# Designing a nanobody against a cytotoxin

This site on a cytotoxin from unclassified Candidatus Omnitrophota poses a problem of mixed chemistry. Along a strand and a neighbouring helix, hydrophobic side chains lie among charged ones, so a binder must cover the greasy surface without leaving polar groups buried and unpaired. All structures and binding outcomes here are computed rather than measured.

Target sequence: MIKRIILADPLKKKLKDKKALPQQVKEKFCWCIERLFENDNRPSLRNKKIQGTENYWEFSITMNYRCVYRKDQDTAFILEIGKHEDVF

Starting nanobody: QVKLQESGGGLVQPGGSLRLSCASSVPVSSLHSMGWYRQAPGKQRELVAGITRGGYTKYADSVKGRFTISRDDAKNTVFLQMNSLTTEDTAVYYCNALLLRGNIITPYWGQGTQVTVSS

Predicted structure:
Amino acid sequence: MIKRIILADPLKKKLKDKKALPQQVKEKFCWCIERLFENDNRPSLRNKKIQGTENYWEFSITMNYRCVYRKDQDTAFILEIGKHEDVF
Amino acid sequence: QVKLQESGGGLVQPGGSLRLSCASSVPVSSLHSMGWYRQAPGKQRELVAGITRGGYTKYADSVKGRFTISRDDAKNTVFLQMNSLTTEDTAVYYCNALLLRGNIITPYWGQGTQVTVSS
């Protein structure tokens, strides 16, 4: 169970920037964080391990935006939020 | 570091209403989000309603149209207005908050308040 979440510095700056992400994406990200704290294996979050990596994961925030995070024991390190095509 | 105190639970007949309150030891405007979860016996804890710092709300499908979450920054309190209650709403209701401090998001939970809907 995740007990804390750490935002990468570039992501924290991106969340504060009025133009970097749509406001709806920022708000829905908040709900996704709630879900990670509830249970990081919840089907409703639909988080997936990134193929070919050991500890990297992703989930959809909206149809067009994805979040990439790394999981280490009880901590999730949120690395990036970006458009689906930008993450690939 | 964040203390959350729920109140307003109790016994109510089907079709009745209750208003839950959650007082925060810190300004609610400084929290990343606040919300209500519930847990019935033998079931998993589930999100009921949430509100972000920006005022955006979300509801579980089972409570949409019946429950309303609101925030009063002056009172440092989040409310859950529960209308048209049914026996399926019987549960312990927990207040939850997420605090962003530095780069770290940490969850905080209240002790819970019992809501019982019974004829």

Numbering runs sequentially along each chain and follows no antibody scheme. Target residues are always labelled as such; all others belong to the binder. In the starting model, CDR3 pairs with the backbone of target I5 and L7, while CDR1, CDR2 and the framework meet the helix. Each design is made from, and compared with, the best so far, called the baseline.

1. How should the H32F variant be ranked against the baseline in binding the target? Above it, by prediction. In CDR1, histidine rests against target C30 alone, whereas phenylalanine also reaches target F29 and I33. A nonpolar ring probably suits this hydrophobic patch better. Elsewhere, L100 gains contact with target L7, and R45 loses a backbone hydrogen bond to target R42. H32F is carried forward.

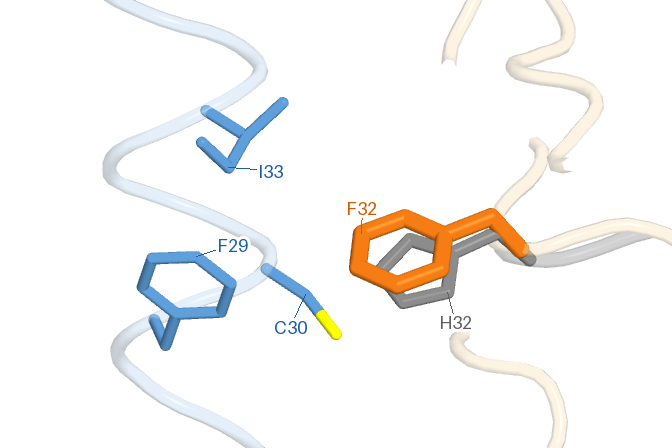
H32F beside target F29, C30 and I33, with the old side chain gray, the new one orange and target residues blue. Only one of the repeated predictions is pictured each time, with dashes for its possible hydrogen bonds; the text follows the consensus of the predictions, so the two can differ.

2. Is I105P harmful or helpful? Very harmful, the prediction suggests. In CDR3, I105 forms a backbone hydrogen bond with target I5 and nestles among target I5, L7, I33 and F37. The variant cannot be placed reliably, so its contacts are unknown. Proline lacks a backbone NH and may disrupt the strand pairing.

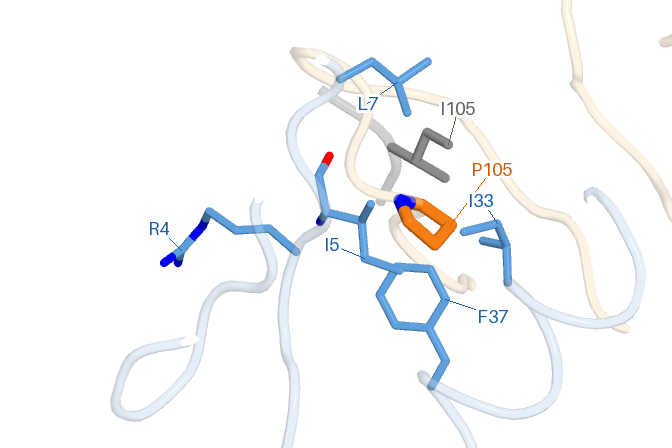
I105P laid onto the earlier pose, with target R4, I5, L7, I33 and F37.

3. Would T106W be a step backward for this binder? Yes, predicted binding worsens. This CDR3 threonine has no lasting contact with the target, while tryptophan lies against target R4. The added contact does not explain the loss, though the bulky ring may be awkward to accommodate.

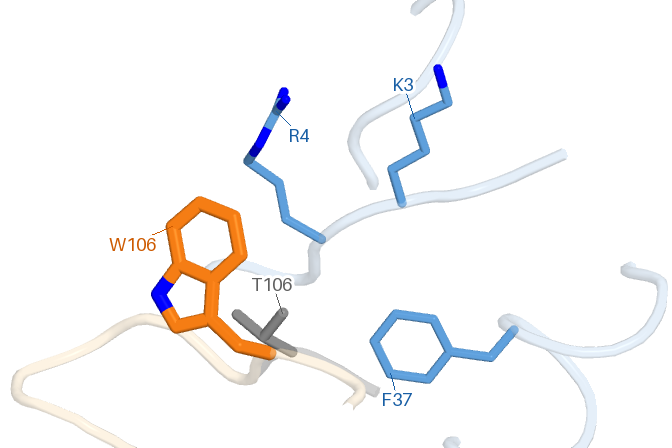
T106W with target K3, R4 and F37.

4. Should K58N with T106L be considered a gain-of-binding variant? Yes, the predicted gain is large. In CDR2, asparagine keeps lysine's contact with target W31 and adds a hydrogen bond to target K28, perhaps also relieving repulsion between two lysines. L106 meets target R4, whose hydrocarbon stem can suit leucine. Framework Y37 gains a hydrogen bond to the backbone of target E34, and L47 gains contact with target W31 and E34, while T52 leaves target W31 and I105 leaves target I33. Neither edit can be credited alone, and both join the baseline.

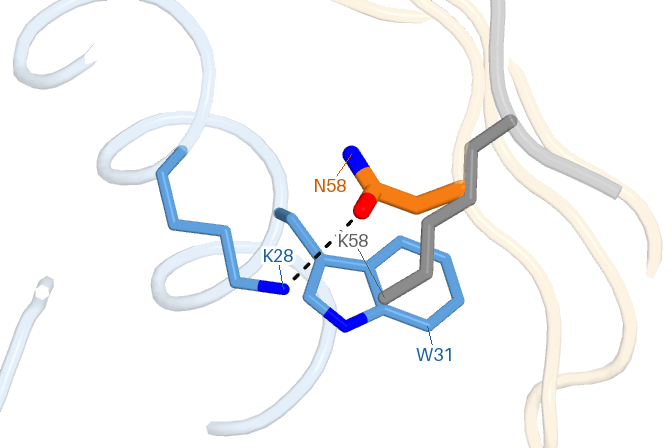
K58N with target K28 and W31.

5. Does F32L with G102A weaken or strengthen association with the target? It weakens it greatly in the model. L32 keeps target C30 but loses target F29 and I33, and L47 loses target R35. In CDR3, A102 retains glycine's backbone hydrogen bond to target K12. Alanine might strain a loop shape that glycine allows, but the two edits' effects cannot be separated.

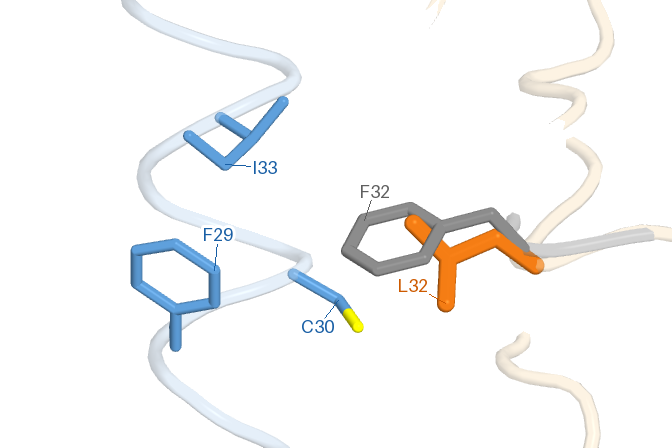
F32L with target F29, C30 and I33.

6. Hypothetically, would T52S make this binder worse or better? Neither, as computed. In CDR2, both residues hydrogen-bond to target E27 and touch target C30. Serine keeps the hydroxyl, so threonine's methyl group seems dispensable. The baseline keeps T52.

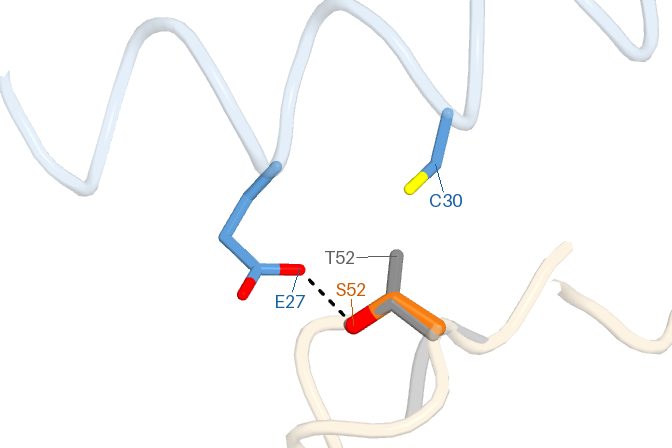
T52S with target E27 and C30.

7. Where should M34H with N96R rank against the baseline? Far below it in predicted binding. Position 34 in CDR1 only grazes target E34 before and after. In CDR3, arginine turns a similarly faint contact into a salt bridge with target E34, while F32 loses target F29. Target E34 already has partners in S33 and Y37, so arginine may crowd them; histidine could also disturb the nanobody's core.

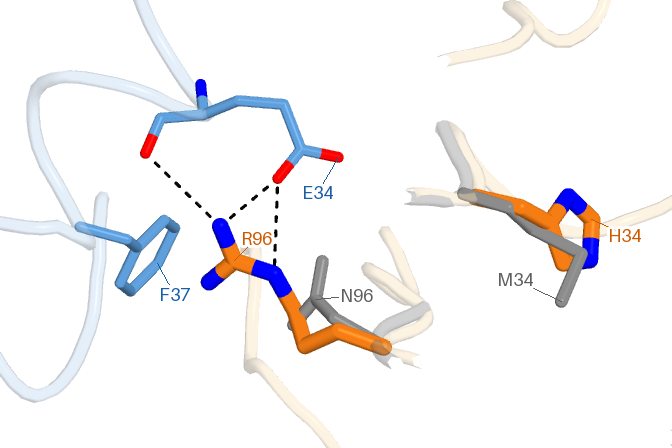
N96R and M34H with target E34 and F37.

8. Is R53K harmful or helpful? Neither, according to the prediction. This CDR2 position makes no consistent target contact with either side chain, and the positive charge is preserved, so the interface probably changes little. The edit is not kept.

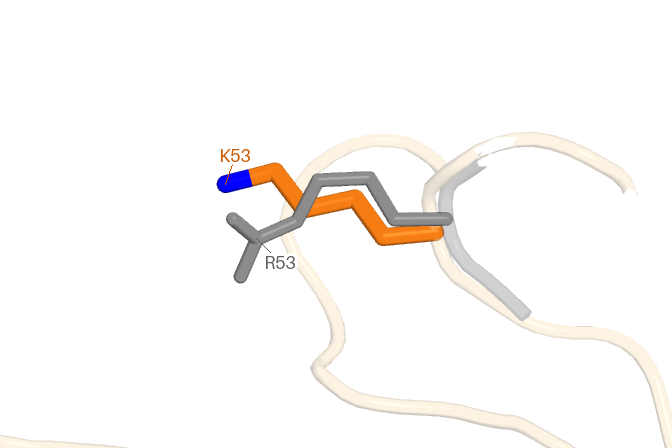
R53K, with no target residue close enough to be drawn.

9. Would G102S with I105W be a step backward? Yes, modelled binding worsens sharply. In the baseline, G102 and I105 make backbone hydrogen bonds to target K12 and I5 respectively, and I105 fits against target I5, L7 and F37. The variant yields no trustworthy arrangement. Tryptophan may be too large for that space, although serine could contribute.

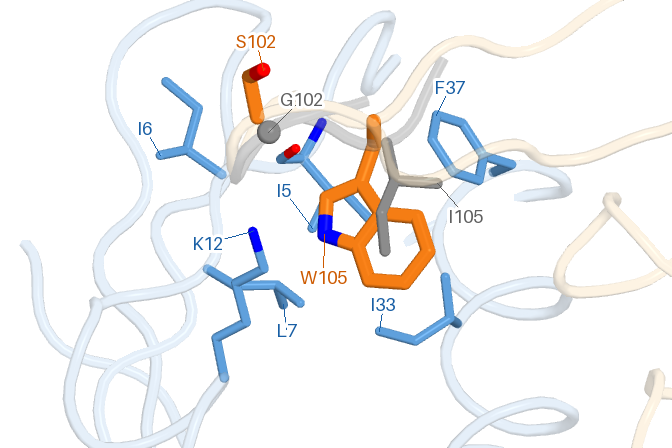
I105W and G102S laid onto the earlier pose, with target I5, I6, L7, K12, I33 and F37.

10. Should I104Q count as a gain-of-binding variant? No, predicted binding is about unchanged. This CDR3 isoleucine merely brushes target I5 and I6, and glutamine brushes those and target R4. So little contact may explain why a polar replacement is tolerated. The baseline stands.

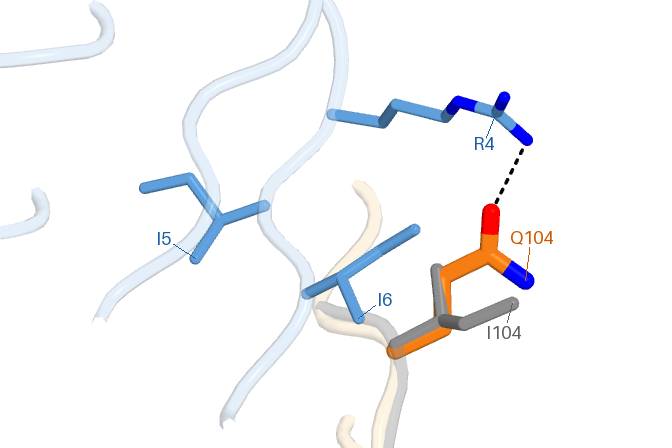
I104Q with target R4, I5 and I6.

11. Does S33R with N58F weaken or strengthen the association? It is predicted to weaken it greatly. In CDR1, serine's hydrogen bond to target E34 becomes a salt bridge with added packing. F58 touches target W31 and E34 but cannot keep asparagine's hydrogen bond to target K28. Among other shifts, T52 loses its bond to target E27. Crowding around target E34 or the lost bond at position 58 could be responsible.

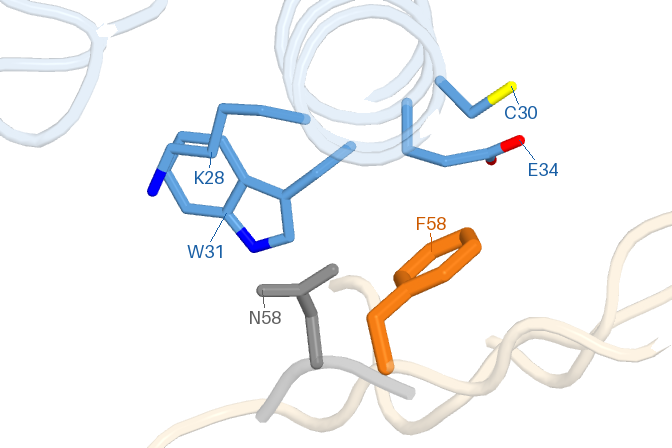
N58F with target K28, C30, W31 and E34.

12. Hypothetically, would F32Y with I104V make binding worse or better? Neither, in the model. Tyrosine keeps only target C30, L100 loses target L7, and V104 skims target I5 and I6 as isoleucine does. Losing target F29 and I33 at position 32 is therefore not always costly, and may not explain design 5. Neither edit is kept.

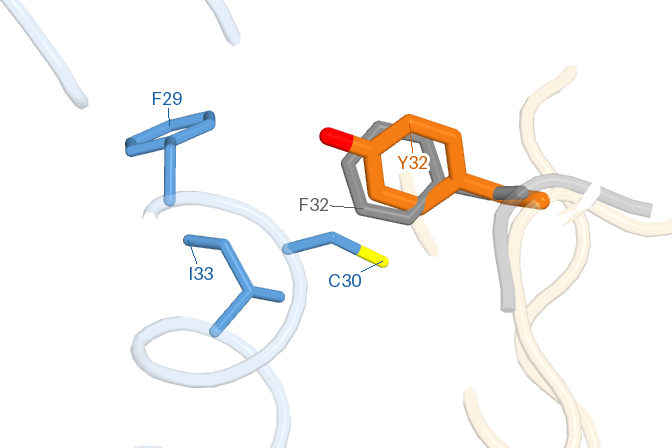
F32Y with target F29, C30 and I33.

13. How should G50L be ranked against the baseline? About level, by prediction. This CDR2 glycine hardly reaches target W31, whereas leucine lies against target C30, W31 and E34, and P107 gains target K3. However, F32 loses target F29 and I33, and T52 loses its hydrogen bond to target E27. Gains and losses may cancel, and G50 stays.

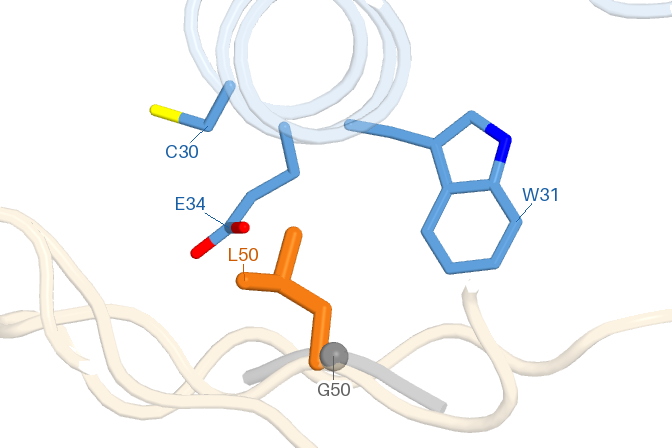
G50L with target C30, W31 and E34.

14. Is F32M with G35N harmful or helpful? Very harmful to computed binding. Methionine keeps target F29 and C30 but loses target I33, which L98 picks up. In CDR1, asparagine replaces glycine's marginal contact with packing and a hydrogen bond to target E34, while L47 loses target E38. There may be too little room at position 35, but neither edit is tested alone.

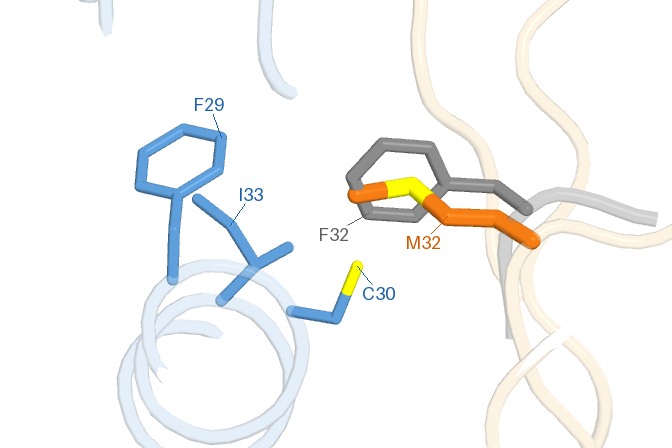
F32M with target F29, C30 and I33.

15. Would Y56F be a step backward? No, the prediction is more like standing still. Either CDR2 ring leans on target E27, suggesting that the hydroxyl adds little. T52 also gains packing against target E27, without evident benefit. The baseline keeps Y56.

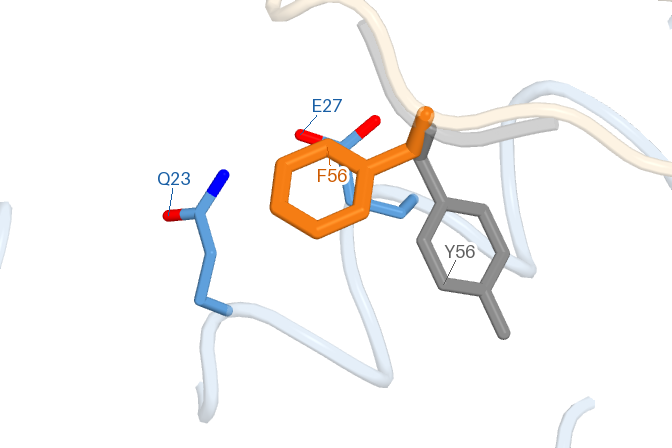
Y56F with target Q23 and E27.

16. Should G54P with Y56L be considered a gain-of-binding variant? No, it is predicted to lose binding. Proline gives up glycine's slight contact with target E27, while L56 still touches that residue. T52 loses its bond to target E27, F32 loses target F29, and P107 gains target K3. The same shifts occur in the neutral design 13, so a stiffened CDR2 or the missing ring may matter more.

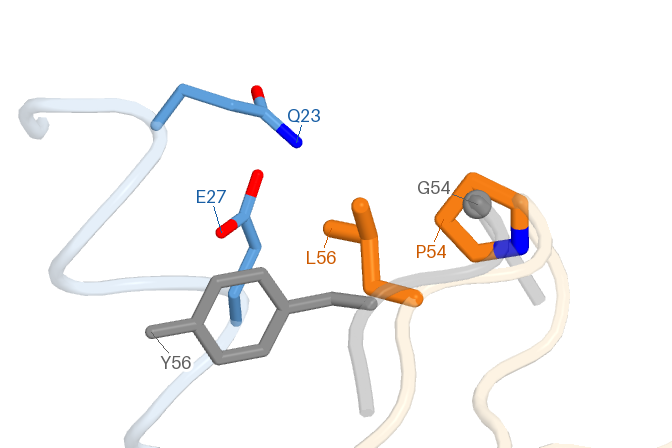
Y56L and G54P with target Q23 and E27.

17. Does I105Y with L106A weaken or strengthen the association? It weakens it severely, by prediction. In the baseline, I105 sits against target I5, L7 and F37, and L106 against target R4. No dependable complex emerges for the variant. Tyrosine may fit poorly in the hydrophobic space, and alanine may be too short to replace leucine.

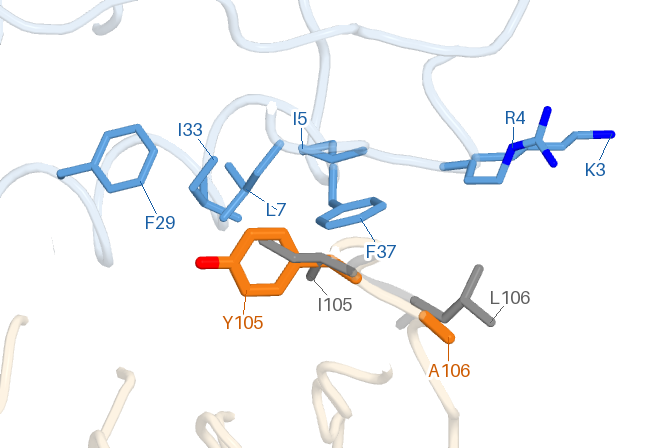
I105Y and L106A laid onto the earlier pose, with target K3, R4, I5, L7, F29, I33 and F37.

The best overall is design 4, which carries H32F, K58N and T106L. It has a confidently modelled interface and is predicted to bind far better than the starting nanobody.

Final sequence: QVKLQESGGGLVQPGGSLRLSCASSVPVSSLFSMGWYRQAPGKQRELVAGITRGGYTNYADSVKGRFTISRDDAKNTVFLQMNSLTTEDTAVYYCNALLLRGNIILPYWGQGTQVTVSS

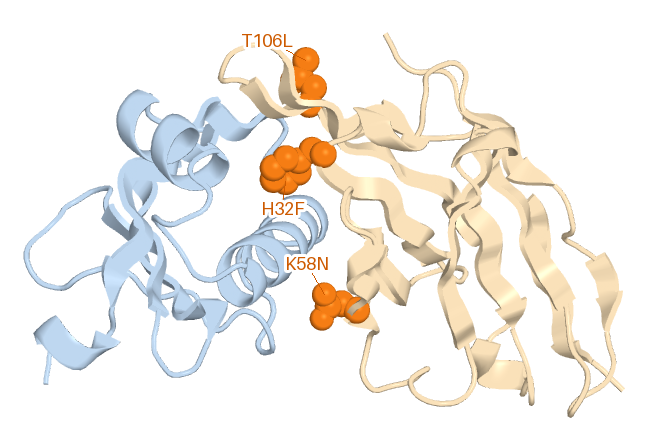
The final complex, with the target pale blue, the binder pale orange and side chains that differ from the start as orange spheres.

Against this target, the predictions favor a CDR3 that pairs with the target strand through the backbones of N103 and I105, with L98, L100, I105 and P107 covering target I5, L7 and F37. Isoleucine is the safest choice at 105, since every design with proline or a large aromatic there fares far worse.

Along the helix, they favor an aromatic ring at 32, with phenylalanine the best supported. Asparagine at 58, facing target K28, is favored together with leucine at 106, where tryptophan does poorly. A small hydroxyl side chain serves at 52 and either tyrosine or phenylalanine at 56, while positions 50, 53 and 104 tolerate the replacements tried.

The predictions also favor leaving target E34 to its hydrogen-bond partners S33 and Y37. Larger polar residues at 33, 35 or 96, and replacements for glycine at 54 or 102, appear only in poorer designs. Each comes with a second edit, so avoiding them is a precaution, but a new salt bridge or hydrogen bond is no guarantee of better predicted binding.